The target, a bacterial DUF5666 domain-containing protein: MTKAACAAILLGLSAPAYVHHSGAGFDRSKTIELVGTVREFNWTNPHASFKVDVVDADGKVDTWAIEMNSPNNLVRQGWKRTTIKPGDKVKVVVNPLRDGRPGGWYVSITLPDGTSLTGEPPR

The starting binder, a nanobody: QVQLQESGGGLVEAGGSLRLSCLGSGLISSFNVVGWFRQAPGKEREFVASITILFGDTNYADSVKGRFTISRDNAKNTVYLQMSSLKPEDTAVYYCAGASAGRPKVWGQGTQVTVSS

Computed backbone of the complex, before any changes:
């Protein structure tokens, strides 16, 4: 019995996404759902961010870089700096990068306890 | 490490059904995702279906959509593959596998499914 652990590796996908454009780099017409494990969470100005490790059934890991609004805006959406931590399993919806790299703009998240937070446009 | 063991394979006529089980020796919640794969003689192993353990999100290969259903029962440490409308082309050894970030994938030993015309 052969174990065919074929690694279908998408080259260059673990690099951080440097998307610092006023939405031009993100495809706002599309949403994708990511289920994964939080690698890090950065609660900083002017934009919070986190990384999520998405594991497929083949065992391939794609690390997605998720950009978010400022902490002040996120607090109004129910976030705290402790809302997620490394190791948390989450479902996150993002507007993906147009170029196909593993990154996106935060839309909503389902937390490990099943509760959801939804992003809103800045006011 | 949690080990996985398949059961439920066998011989079935075309159009029939089988339910495969993938039992974990411990908590399957230690996996991010559990999947079913199959390997027919002379072919490469191929993806069939997967389910995320915590949230229950499923994915299917196009060739099985609408005919197969993956589910999990975390309390029983078991993932199921309900196979319906079976075709001779579904004949293969079926494997379950558990995947986690930063750890090697865990494979079961496989169970034979044979679909006769």
């Amino acid at each position: 019995m052969t174990k065919a652990a074929c690694a279908a590796i998408l080259l260059g996908l673990s690099a951080p996404a440097y998307v610092h454009h006023s939405g031009a780099g993100f495809d706002r017409s599309k949403t994708i759902e990511l289920v994964g494990t939080v690698r890090e969470f950065n609660w900083t100005n002017p934009h919070a961010s986190f990384k999520v490790d998405v594991v497929d059934a083949d065992g391939k890991v794609d690390t997605w870089a998720i950009e978010m609004n400022s902490p002040n805006n996120l607090v109004r959406q129910g976030w705290k700096r402790t809302t997620i931590k490394p190791g948390d399993k989450v479902k996150v919806v993002v507007n993906p990068l147009r170029d196909g790299r593993p990154g996106g703009w935060y839309v909503s998240i389902t937390l490990p306890d099943g509760t959801s937070l939804t992003g809103e446009p800045p006011r | 490490q949690v080990q996985l063991q398949e059961s439920g394979g066998g011989l079935v006529e075309a159009g029939g059904s089988l339910r495969l089980s993938c039992l974990g020796s411990g908590l399957i919640s230690s996996f991010n995702v559990v999947g079913w794969f199959r390997q027919a003689p002379g072919k490469e192993r191929e993806f069939v279906a997967s389910i995320t353990i915590l949230f229950g999100d499923t994915n299917y290969a196009d060739s099985v959509k609408g005919r197969f259903t993956i589910s999990r029962d975390n309390a029983k440490n078991t993932v199921y593959l309900q196979m319906s409308s079976l075709k001779p082309e579904d004949t293969a050894v079926y494997y379950c596998a558990g995947a986690s970030a930063g750890r090697p994938k865990v494979w079961g030993q496989g169970t034979q499914v044979t679909v006769s015309s």

Residues are numbered sequentially along each chain, not by an antibody scheme. Every structure and effect on binding here is computed, not measured.

The site spans target strands carrying V35, T37, V55, K89 and K91, plus a loop through A57 and D58. The nanobody starts with CDR1 near T37 and V55, CDR2 over V35 and the lysines, and CDR3 and two framework phenylalanines against the loop. Each step mutates the incumbent, the best design so far.

## Step 1: F55L and S100K

Put simply, F55L with S100K is predicted to loosen the binder's grip. Its F55, in CDR2, lies across target V35, K89, V90, K91 and T110, while S100, in CDR3, only grazes target V55. The variant cannot be placed with confidence. Leucine covers less surface, and lysine may repel the target's K89, but either could be responsible. Both are dropped.

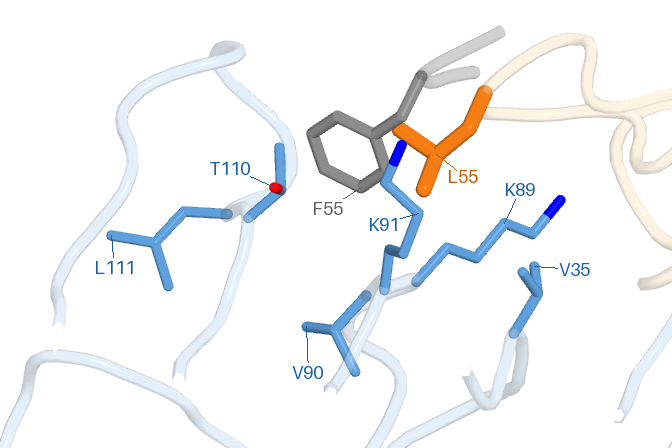
F55L beside target V35, K89 and K91, with the old side chain gray, the new one orange and target residues blue. Here and below, any dashes link polar atoms that lie close in one sampled model; some don't hold up in repeat predictions, and the text doesn't count them.

## Step 2: S100D and K105L

By the model's reckoning, the S100D and K105L variant is a far stronger binder than the incumbent. D100 forms a salt bridge with target K89, which binder L54 stops touching. Also in CDR3, K105 gives up its salt bridge to target D58 and its hydrogen bonds to the loop backbone, and leucine instead rests against D58 and G59. Exposed salt bridges often contribute little, so that trade may be cheap, though the mutations share the credit. Both carry forward.

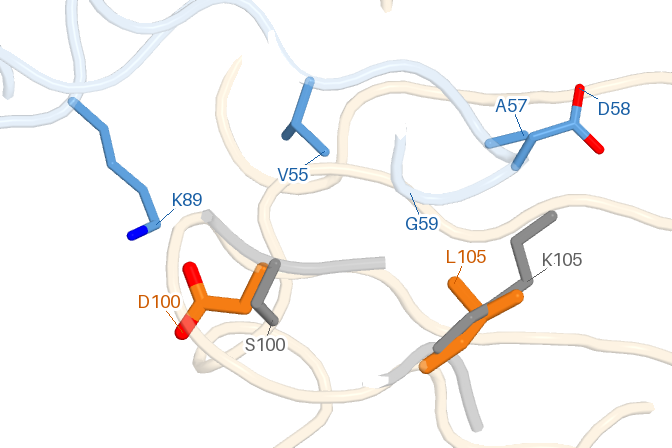
S100D and K105L with target K89, D58 and G59.

## Step 3: A101H

Modelled with the target, the A101H variant looks much weaker. A101, in CDR3, sits just within reach of target T37, D53 and V55. Histidine yields no reliable pose, suggesting too little room for a ring. Alanine stays.

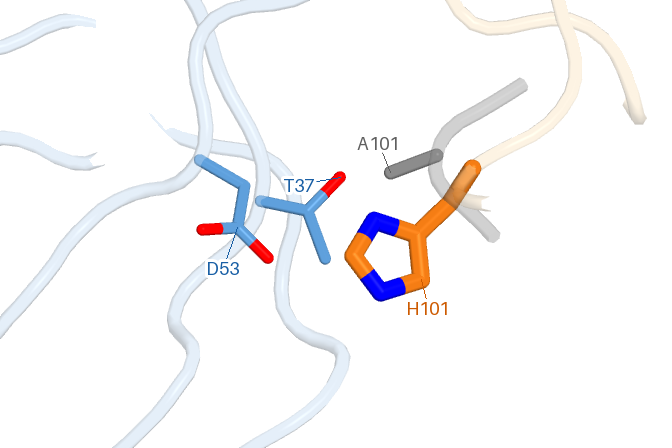
A101H, overlaid on the incumbent's pose, near target T37 and D53.

## Step 4: S30A and N32H

With S30A and N32H in CDR1, binding drops, per the model. S30 only brushes target K89, and alanine makes no lasting contact. N32 hydrogen-bonds to target T37 and leans on V55; histidine loses that bond but touches V35, G36, V55 and K89. Touching more residues need not mean fitting better, though S30A may also contribute. Neither is kept.

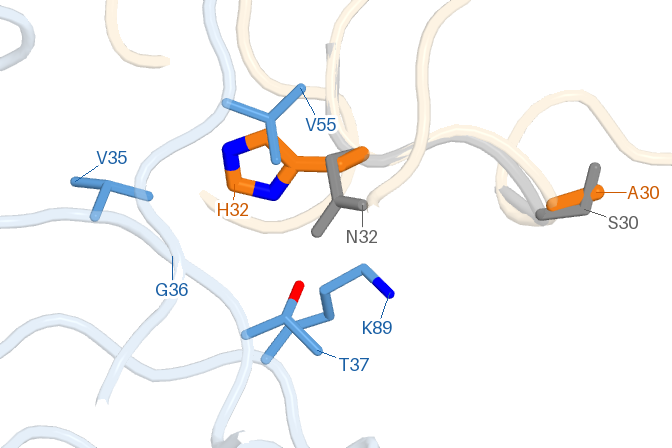
N32H and S30A near target V35, T37 and K89, with the old binder overlaid on the new pose.

## Step 5: N32F and A99V

The bottom line on N32F with A99V is much poorer predicted binding. The nanobody adopts a different pose. F32 abandons target T37 and V55 for A24, F26, H47, E67 and W105. Position 99 in CDR3, previously skimming target V55 and the loop, now meets H47. The added bulk may not suit the original site, and the incumbent stands.

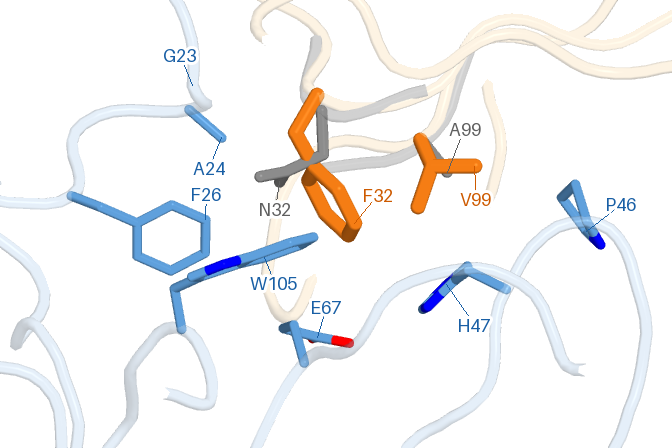
N32F and A99V near target F26, H47 and W105, with the old binder overlaid on the new pose.

## Step 6: L54V

Should the binder carry L54V, its affinity is expected to rise. In CDR2, leucine touches target P112, whereas valine lies against K89, whose long hydrocarbon stem offers a nonpolar surface. Binder F55 also gains target L111, and A101 gains D53. The shorter side chain may let the surfaces settle closer. V54 joins the incumbent.

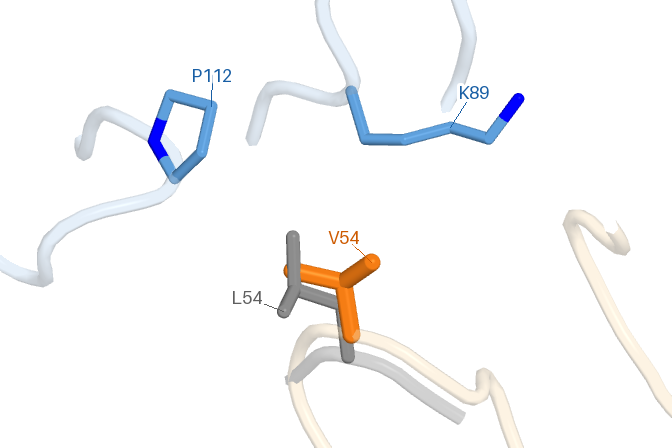
L54V with target K89 and P112.

## Step 7: L105E

Put simply, L105E makes the modelled binder hold less tightly. Leucine covers target D58 and G59. Glutamate keeps G59 and hydrogen-bonds to its backbone, but loses D58. Placing an acid by an acidic loop plausibly costs more than that bond returns, so leucine remains.

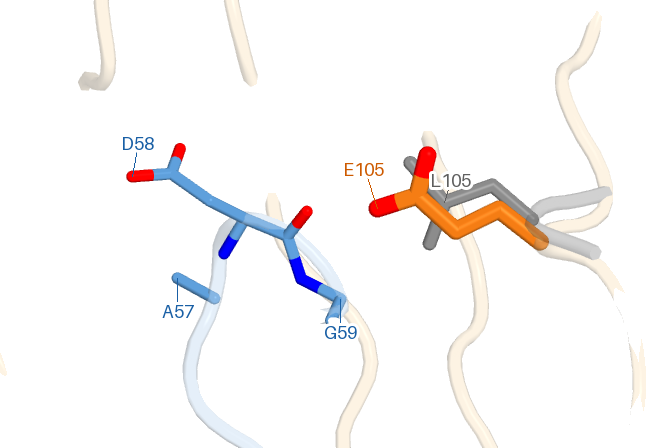
L105E beside target A57, D58 and G59.

## Step 8: V54L and L105R

The model rates the V54L and L105R variant far below the incumbent. The binder's V54 contact with target K89 and L105 contacts with D58 and G59 give way to an uncertain pose. Since V54L merely restores the design from step 2, arginine is the likely culprit. Positive charge is evidently not enough near D58, and with lysine tolerated earlier, shape may matter. Both are discarded.

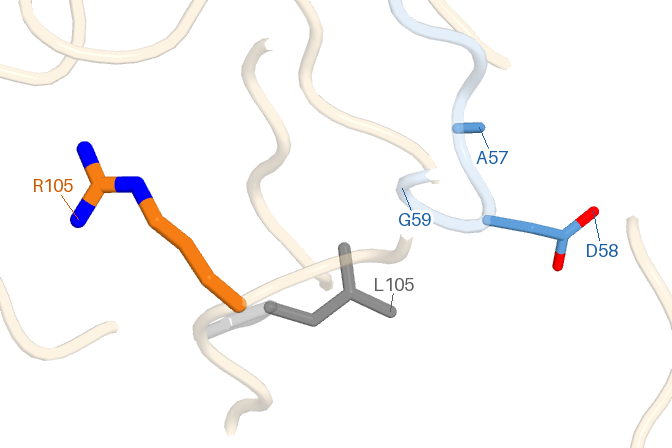
L105R, overlaid on the incumbent's pose, beside target D58 and G59.

## Step 9: N32T

In the modelled complex, the N32T variant appears to bind more strongly. Threonine surrenders asparagine's hydrogen bond to target T37, keeps V55 and K89, and adds V35. Binder A101 also reaches target V61. A compact, branched side chain with a methyl group seems to suit these valines, and the hydrogen bond proves dispensable. T32 carries forward.

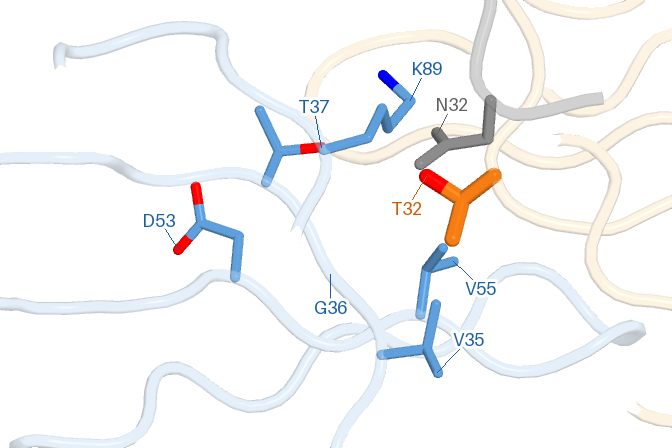
N32T among target V35, T37, V55 and K89.

## Step 10: T52D and F55M

With T52D and F55M in CDR2, predicted binding falls sharply. T52 rests on target V35, and F55 by now stretches from V35 across K89 to K91 and T110 to P112. No dependable pose emerges. Aspartate puts charge against a valine and methionine replaces a flat ring with a flexible chain; either could hurt. Neither is retained.

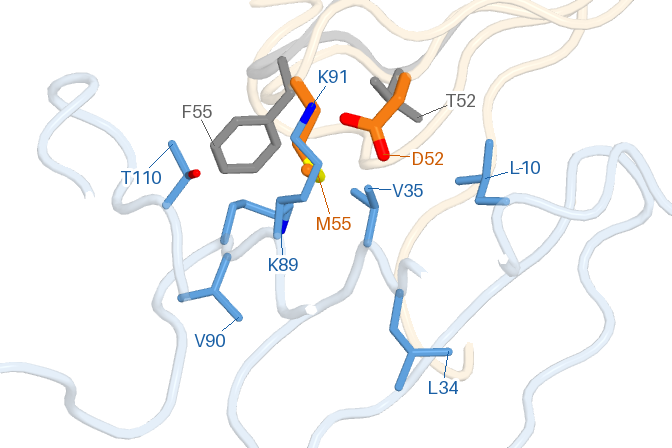
F55M and T52D, overlaid on the incumbent's pose, near target V35, K89 and K91.

## Step 11: F31Y and F55M

For F31Y with F55M, the bottom line is far poorer computed binding. F31, in CDR1, hardly reaches target K89, against F55's broad footprint. Again the model cannot settle on a pose. Suspicion falls on the recurring methionine, although it is not tested alone. Both phenylalanines stay.

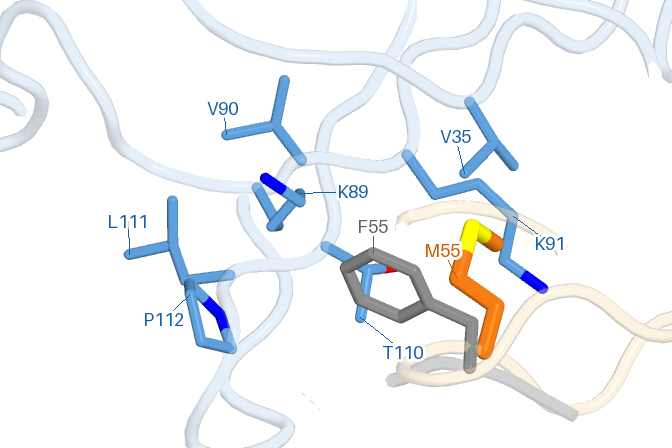
F55M, overlaid on the incumbent's pose, with target V35, K89, K91 and P112.

## Step 12: A99I

Should the binder carry A99I, its predicted affinity falls. Alanine sits against target V55, and isoleucine adds A57. But binder V33 loses target D56 and A57, and framework F37 loses D58. The larger side chain seems to wedge its neighbors off the loop, so A99 is kept.

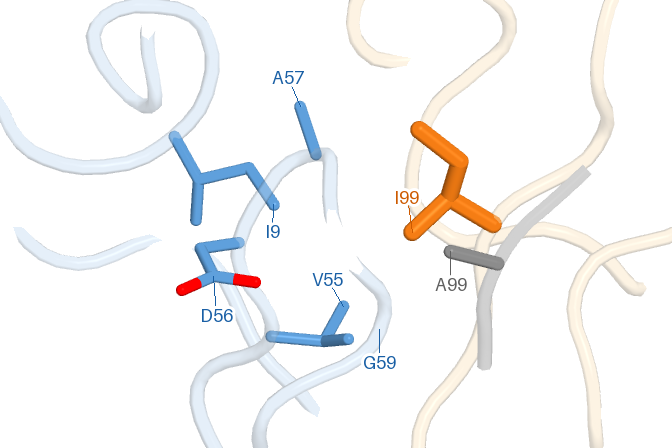
A99I beside target V55, D56 and A57.

## Step 13: S30T

Put simply, S30T leaves predicted binding about where it was. Serine and threonine both just skim target K89, so the extra methyl has little to work with. The incumbent keeps serine.

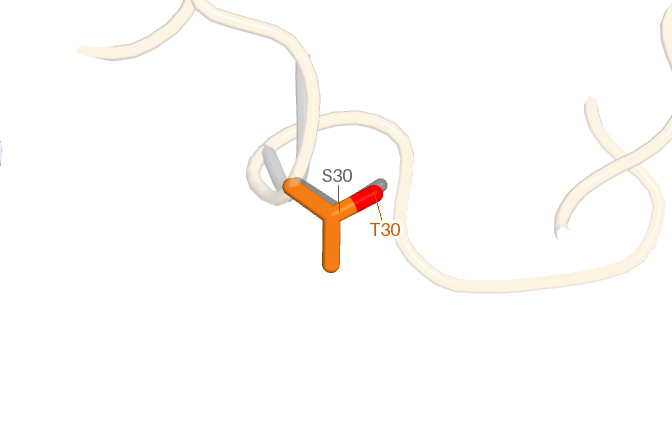
S30T, with no target residue close enough to draw.

## Step 14: F55R

By the model's reckoning, F55R makes a much weaker binder, with no trustworthy pose. The lost ring covers target V35, L111, P112 and the stretch from K89 to K91. Arginine brings positive charge between two lysines, probably a poor substitute for that nonpolar packing. This mutation comes alone, making it the clearest evidence for keeping F55.

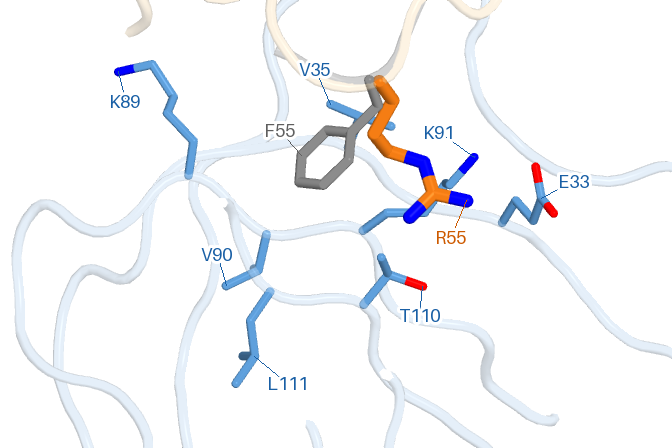
F55R, overlaid on the incumbent's pose, near target V35, K89 and K91.

## Step 15: A99Y

Modelled on the target, the A99Y variant seems far weaker. Tyrosine keeps alanine's contact with target V55 and adds V61, while binder S30 gains a backbone hydrogen bond to K89. Yet binder V33 loses target D56 and A57, and F37 loses A57. As with isoleucine, bulk appears to displace the loop contacts. Alanine remains.

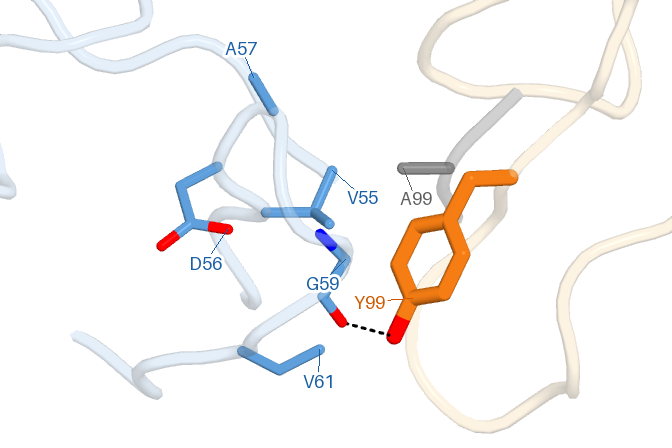
A99Y with target V55, A57 and V61.

## Step 16: D100N

With D100N, binding drops, according to the model. Asparagine is about the size of aspartate but neutral. The salt bridge to target K89 disappears, leaving only glancing contact with T37, V55 and K89. This argues that the charge itself matters, and D100 stays.

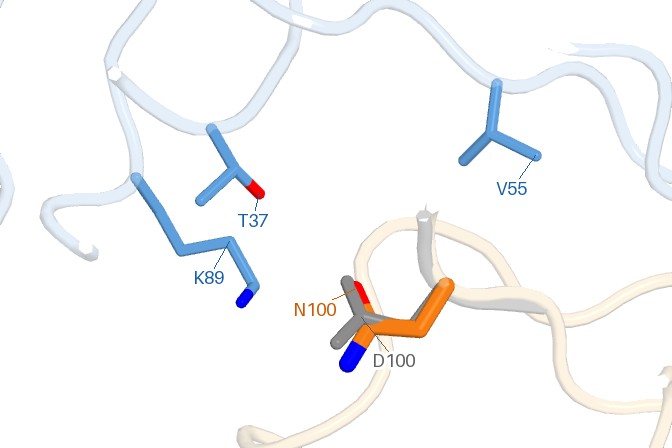
D100N near target T37, V55 and K89.

## The final design

The best design is the one from step 9, carrying N32T, L54V, S100D and K105L. Its modelled interface is confident, and its predicted binding is far better than at the start.

Its sequence: QVQLQESGGGLVEAGGSLRLSCLGSGLISSFTVVGWFRQAPGKEREFVASITIVFGDTNYADSVKGRFTISRDNAKNTVYLQMSSLKPEDTAVYYCAGADAGRPLVWGQGTQVTVSS

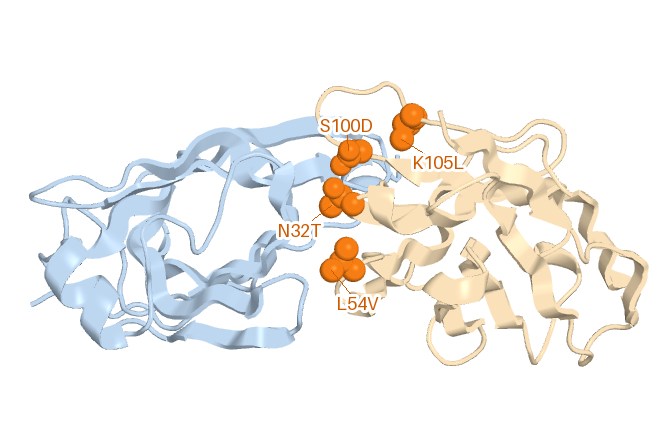
The final complex, target pale blue and binder pale orange, with side chains that differ from the start as orange spheres.

## What this target wants

The predictions favor phenylalanine at binder position 55, spread over target V35 and the lysine stems, and aspartate at 100, paired with target K89. Compact, branched side chains do best nearby: threonine at 32 and valine at 54. Binder T52 on target V35 and the salt bridge from binder D57 to target K91 also persist, though neither is tested alone.

At the target's A57 loop, the models favor nonpolar contact from binder V33, F37, F47 and L105, with alanines at 99 and 101 apparently leaving room to approach. They disfavor bulk at 99 and 101, arginine at 55, glutamate or arginine at 105, a neutral amide at 100 and, less certainly, rings at 32.